# Editing a minibinder against a DUF4252 domain-containing protein

Target, a DUF4252 domain-containing protein from Sphingobacteriaceae: MKVLISFLLLILSTSLRAQESIPKDYNKDIRYIQSFIADLADENKAIDIILSQYLIVENPSDEIYDYLEVSLQEVRINLMAKNLKEIEYIPYNKMPKKEIRDIDPEDLDTDNMYFLQYRKRQMLAVYLENDKVGSLTLVSKGNNLAHFVLY

Starting binder: MKSFLERIVESFIKYPSTWNFFVFKKNGKRYKLYKAKNGVYLINLDTGEEKYLSDEEIIEILRQ

In silico complex, binder last:
Amino acid sequence: MKVLISFLLLILSTSLRAQESIPKDYNKDIRYIQSFIADLADENKAIDIILSQYLIVENPSDEIYDYLEVSLQEVRINLMAKNLKEIEYIPYNKMPKKEIRDIDPEDLDTDNMYFLQYRKRQMLAVYLENDKVGSLTLVSKGNNLAHFVLY
Amino acid sequence: MKSFLERIVESFIKYPSTWNFFVFKKNGKRYKLYKAKNGVYLINLDTGEEKYLSDEEIIEILRQ
Repeated sequence: MKVLISFLLLILSTSLRAQESIPKDYNKDIRYIQSFIADLADENKAIDIILSQYLIVENPSDEIYDYLEVSLQEVRINLMAKNLKEIEYIPYNKMPKKEIRDIDPEDLDTDNMYFLQYRKRQMLAVYLENDKVGSLTLVSKGNNLAHFVLY
Repeated sequence: MKSFLERIVESFIKYPSTWNFFVFKKNGKRYKLYKAKNGVYLINLDTGEEKYLSDEEIIEILRQ
């Protein structure tokens, strides 16, 4: 009986460690981004509703909201010619290294970065934070590096 | 001090191509910056008018 109890505790301990080492399941995040893209492609969905539903804006200003409104409208326009089922949603950690070596994550969690491609061409980069879009703005910062800019 | 748009557009102009185009709105007008081989073009998204601008000209638009 004592040996059996010790063995069960050992099995439980190893199961907990295996759960901690399980690779991140990106599918939840990808489904969320797919919803964002589907709403952007829906011309009946107002851009300001999509903005309020999906984006984190920590430093609100008229300038930032005007920028985001125009940016989301431009994404919508670019989606009009695309088959949404052909969009690839690639986590940072599954990207070819040569395509992301110039991205500086800074303090951001790379497990929350996703790159959207259409027919092998980059169309959008998305950083998720707290189950919302923290950034869709990837810009150069010098030294041949790019970074996400938050709002 | 520089505004959000001024900082981001300066970074876009000054350094190698980013992953995205850059769009913005100023004084009710919607613009798109496009990096081409010979510099940066500005497109007025409401009229379709395109013109080549210097870095200084682009920054001046943002400061208006």

All structures and binding changes here were computed, not measured, and reflect how a prediction model judged each variant's interface.

## Step 1

F4H/P16R/L45N, placed in the binder's first helix and two loops, weakened the modelled interaction. Neither the starting design nor the variant docked convincingly, so no contact could explain the difference. The starting design remained the reference, the best so far.

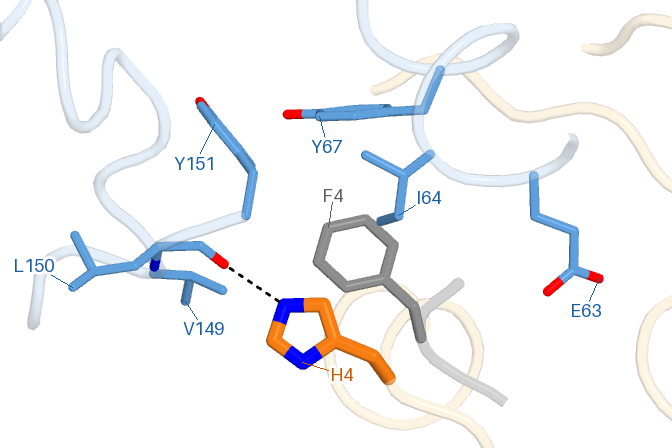
Binder edit F4H near target I64, Y67 and Y151, with the old side chain gray, the new one orange and target residues blue. Throughout, dashed lines are the polar contacts of just the one model drawn; the description keeps to bonds found in a majority of the models.

## Step 2

With I8E/F22W/F24Q/L45M, the modelled interaction got weaker. The edits put polar groups in place of hydrophobic ones in the first helix and first strand, but the binder's placement stayed too uncertain to assign a cause. They were dropped.

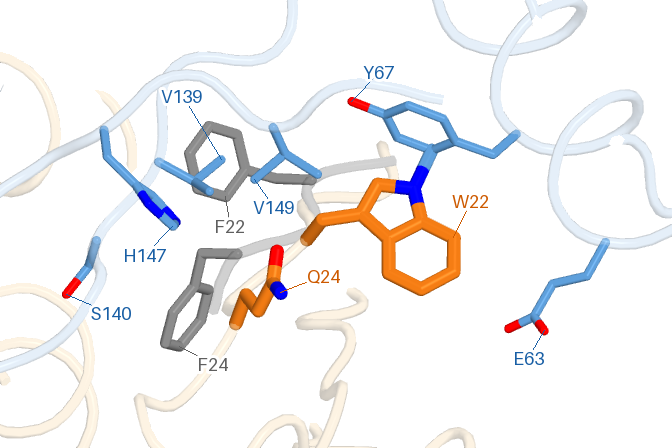
F22W/F24Q in superposed binders, with target Y67, V139 and V149.

## Step 3

F4N/N20M/R30T gave a weaker predicted interaction. The first helix lost an aromatic ring and the second strand a positive charge, again without a reliable pose to interpret. The reference stood.

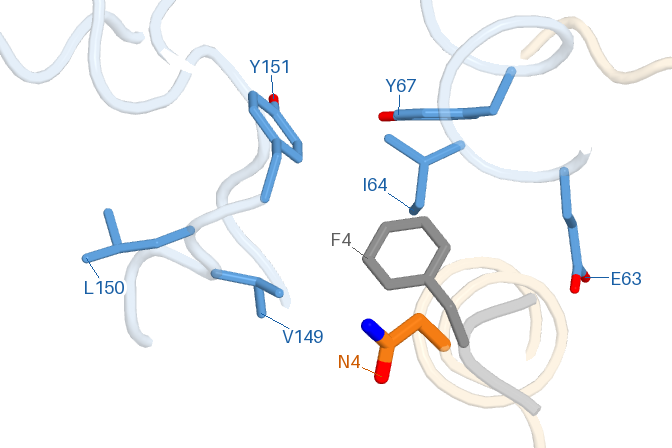
F4N beside target I64, Y67 and Y151.

## Step 4

Y15L/V23R/L45K weakened the predicted interaction and was discarded. It removed the first helix's tyrosine and added positive charge to a strand and a loop, but docking remained unresolved.

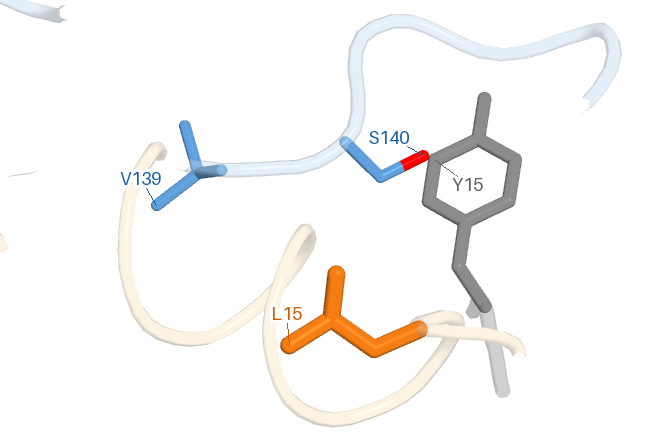
Y15L in superposed binders, with target V139 and S140.

## Step 5

P16A/F21Y/L45M strengthened the modelled interaction and became the reference. A credible pose emerged. On the binder's first strand, Y21 packed against the target's helical E74 and hydrogen-bonded to E74 and N78, as suits a ring bearing a hydroxyl. Loop residues A16 and M45 grazed target S140 and E74, respectively. No edit could be credited alone.

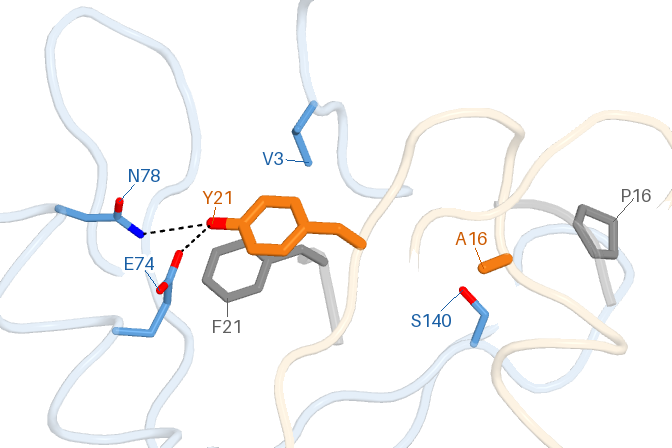
F21Y/P16A in superposed binders, with target E74, N78 and S140.

## Step 6

After the loop edits S17P/T18V/L53K, the modelled interaction was stronger, and all three were kept. The contacts did not explain why. None of these positions touched the target consistently before or after, and binder I8, Y15 and K25 lost contacts with target V149, K141 and E69, respectively.

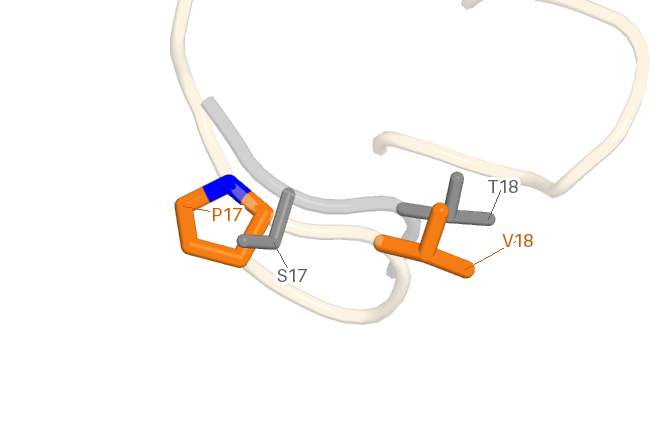
S17P/T18V in superposed binders, with no target residue close enough to draw.

## Step 7

S3R/Y15W/V23I made the predicted interaction much weaker and was rejected. In the reference, binder S3 hydrogen-bonded to target E63, Y15 lay against target S140, and V23 packed on target V70 and E74. The variant had no dependable pose. Every replacement was larger, so crowding was a possible cause.

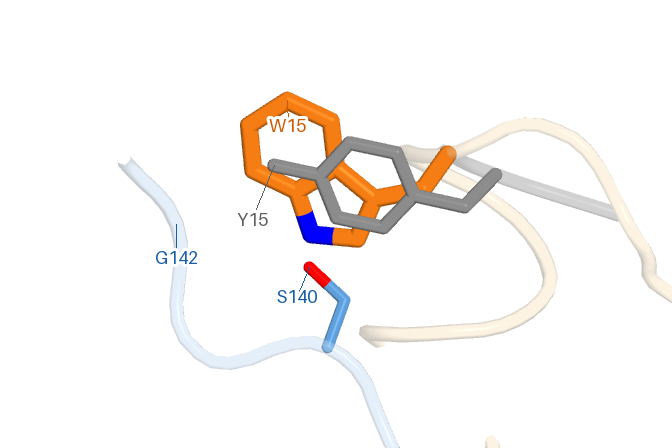
Y15W in superposed binders, with target S140 and G142.

## Step 8

L5Y/R7W/I8A/S11F, all in the first helix, weakened the modelled interaction sharply. Binder L5 had packed on target E63, R7 had brushed V149, I8 had packed on Y67 and V139, and S11 had hydrogen-bonded to the backbone of S140. Adding aromatic bulk while shrinking I8 may have spoiled this face, since docking became uncertain. The reference was unchanged.

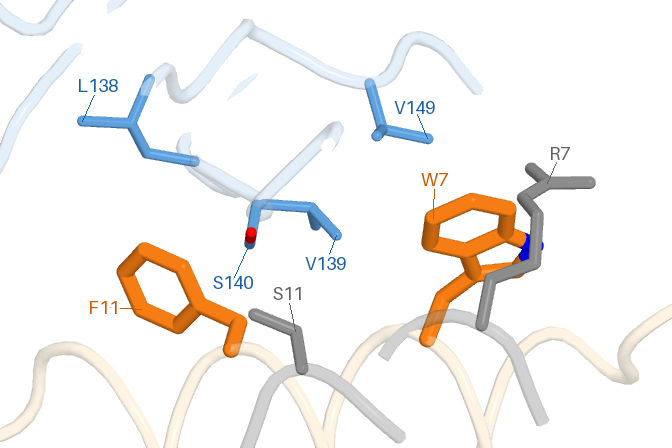
S11F/R7W near target V139, S140 and V149.

## Step 9

The single edit F22L made the modelled interaction much stronger and was adopted. On the binder's first strand, F22 had packed on target Y67, whereas L22 only skimmed it. Binder I8 lost its packing on target V139, but Y15 regained target K141, Y21 hydrogen-bonded to target N78, and K25 recovered its salt bridge with target E69. The smaller hydrophobic side chain probably let the surrounding interface settle better.

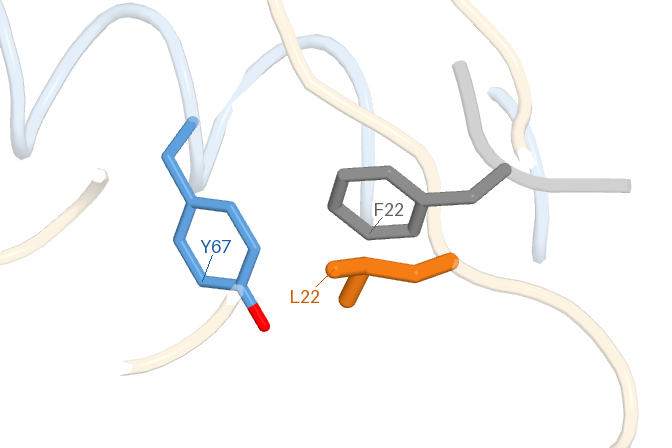
F22L beside target Y67.

## Step 10

The predicted interaction became far weaker with S11K/P17I/K25R, which was discarded. Binder S11 had hydrogen-bonded to the backbone of target S140, with P17 just reaching that residue. Binder K25 had packed on target D66 and V70 and formed salt bridges with D66 and E69. Although arginine preserved that charge, the variant had no reliable pose, and the responsible edit was unclear.

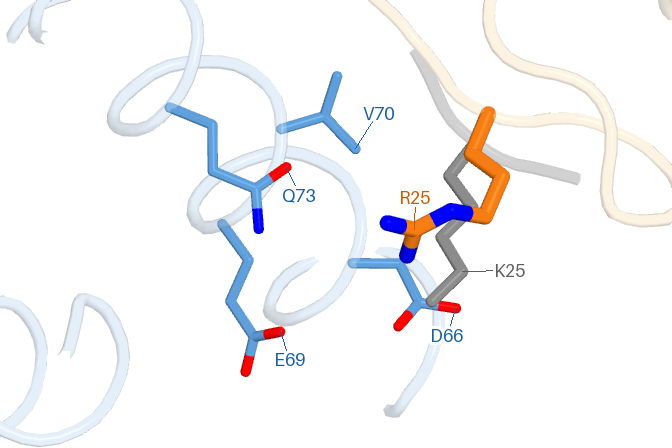
K25R near target D66, E69 and V70.

## Step 11

Y15F/R30E/K32E greatly weakened the modelled interaction, and the reference stood. Binder Y15 had covered the target's S140–G142 strand. On the binder's second strand, R30 had packed on target V70 and K32 had paired with target E74. Convincing docking disappeared, plausibly because the new glutamates faced an acidic helix, although losing the tyrosine hydroxyl may also have mattered.

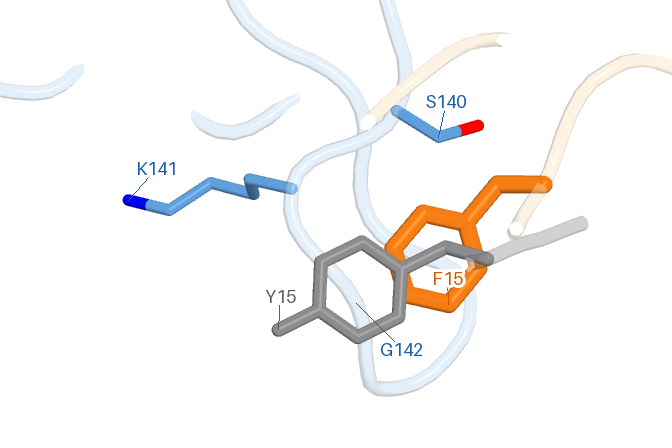
Y15F against target S140, K141 and G142.

## Step 12

I8L/W19Q/V23P gave a stronger modelled interaction and was carried forward. Binder I8 had packed on target Y67, and L8 also reached T137 and V139, perhaps because its later branch point fitted better. Other contacts receded: Q19 gave up the tryptophan's packing on target Q122–L124, and P23 kept target V70 but lost S71 and E74. Binder Y21 also let go of target E74 and N78, so those contacts appeared dispensable.

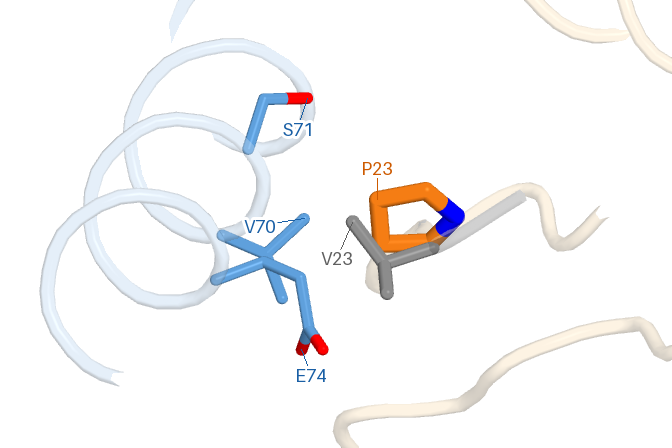
V23P near target V70, S71 and E74.

## Step 13

S11T/K32R/K37E left the predicted interaction weaker and was not kept. The contacts offered little explanation. Binder position 11 grazed target S140 either way, R32 preserved the salt bridge with target E74, and loop position 37 made no lasting contact. Binder V18 even gained packing on target L138 and V139, and Y21 a hydrogen bond to target E74.

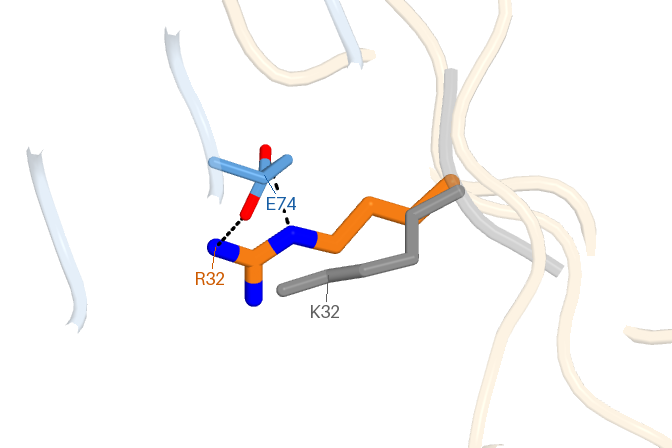
K32R beside target E74.

## Step 14

Y21F/K32R/I43V/L62I strengthened the modelled interaction and became the reference. Binder Y21 had lacked a stable contact, whereas the restored phenylalanine packed on target E74, presumably along its carbon chain. Binder R32 kept the salt bridge with that residue, P23 lost its packing on target V70, and positions 43 and 62 stayed off the interface. K32R had now appeared in both weaker and stronger variants, leaving its own effect unknown.

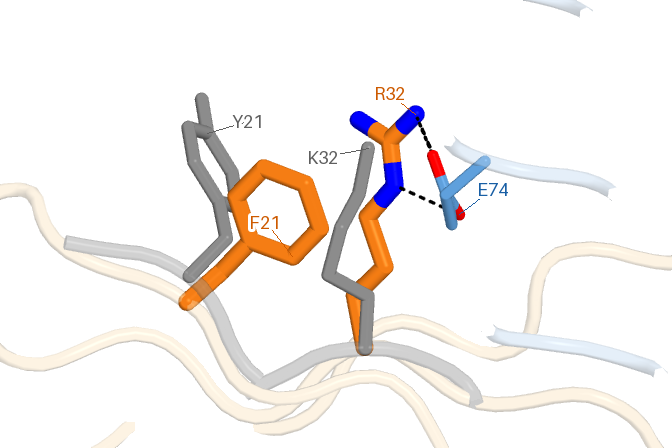
K32R/Y21F around target E74.

## Step 15

With F4M/P23I/F24W, the modelled interaction weakened drastically, and the edits were dropped. Binder F4 had nestled among target I64, Y67, V149 and Y151, while P23 packed on target E74 and F24 brushed target V70. No trustworthy pose remained. Methionine may have filled the hydrophobic patch less well than a rigid ring, though the strand edits could also have been responsible.

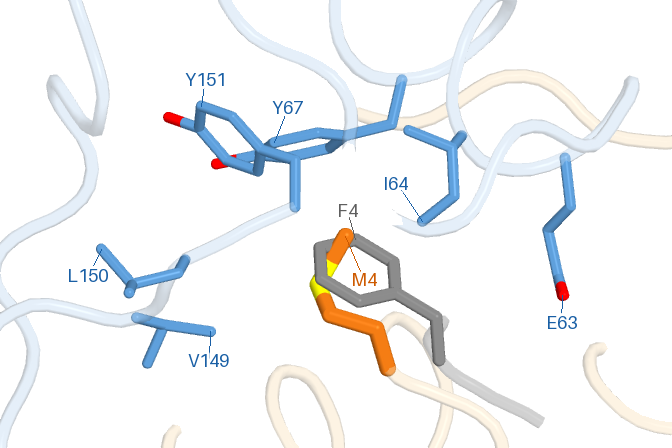
F4M among target I64, Y67, V149 and Y151.

## Step 16

F24K alone made the predicted interaction much weaker and was rejected. Binder F24 had only a marginal contact with target V70, yet docking became unreliable without it. The ring may have supported the binder's own fold, a role poorly suited to a charged lysine.

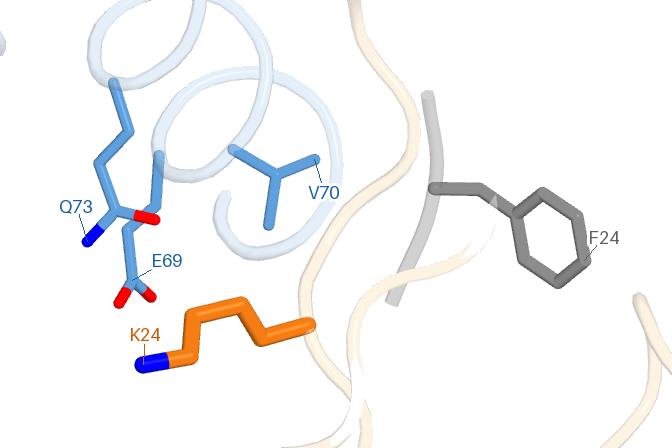
F24K in superposed binders, with target E69, V70 and Q73.

## Step 17

S11E/F12H/N27K/Q64S weakened the modelled interaction, leaving the reference in place. Binder S11 had hydrogen-bonded to the backbone of target S140, whereas E11 only brushed V139, S140 and H147. The other edited positions made no persistent contact. Losing the serine's bond may have outweighed binder L8's added packing on target T137 and V149, and binder A16's new backbone hydrogen bond to target S140.

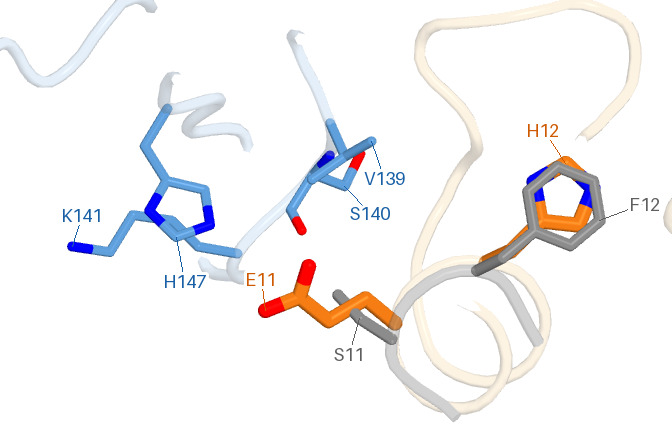
S11E/F12H near target V139, S140 and H147.

## Step 18

A much weaker modelled interaction followed F21V/P23I/K26N, and these first-strand edits were discarded. Binder V21 lost the ring's packing on target E74, and N26 lost a glancing contact with target E63. Binder I23 added target V70 to proline's contact with E74, but R30 lost its hold on V70. Valine may have been too short to replace the ring.

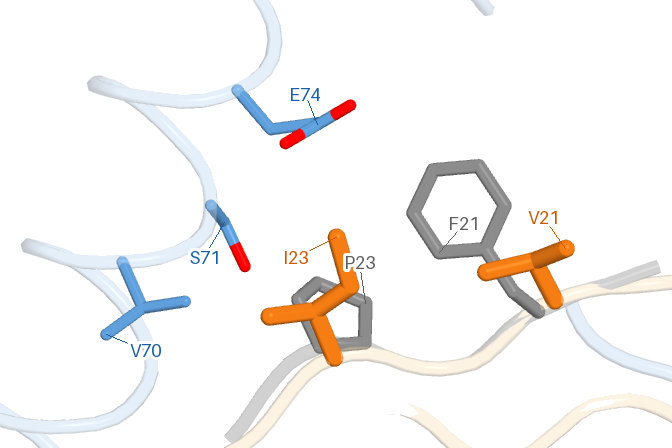
P23I/F21V near target V70, S71 and E74.

## The final design

The reference from step 14 was the best overall, with a confident pose and a far stronger predicted interaction than the start. It accumulated the edits of steps 5, 6, 9, 12 and 14.

Final binder: MKSFLERLVESFIKYAPVQNFLPFKKNGKRYRLYKAKNGVYLVNMDTGEEKYKSDEEIIEIIRQ

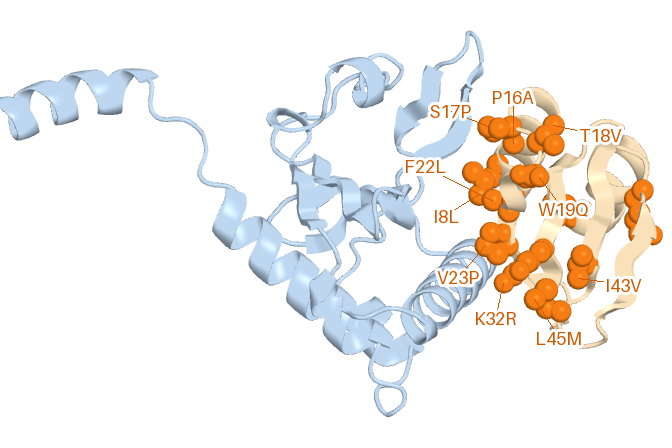
The final complex, with the target pale blue, the binder pale orange and side chains that differ from the start as orange spheres.

## What the target wants

The predictions favored a binder whose first helix presented an aromatic F4 to target I64, Y67, V149 and Y151, and an aliphatic L8 to target Y67 and V139. Binder S3 and the backbones of F4 and L5 hydrogen-bonded to target E63. A small polar S11 and an aromatic Y15 met the target's S140–G142 strand.

Along the target's acidic helix, the models favored positive side chains: binder K25 for target D66 and E69, and binder R32 for target E74. Binder R30 packed on target V70, while F21 and P23 supplied nonpolar packing on target E74.

Single edits gave the clearest evidence, favoring leucine over phenylalanine at binder position 22 and phenylalanine over lysine at 24. Grouped edits suggested, less firmly, avoiding acidic residues at binder positions 30 and 32, larger side chains at 11, and loss of the rings at 4, 15 and 21.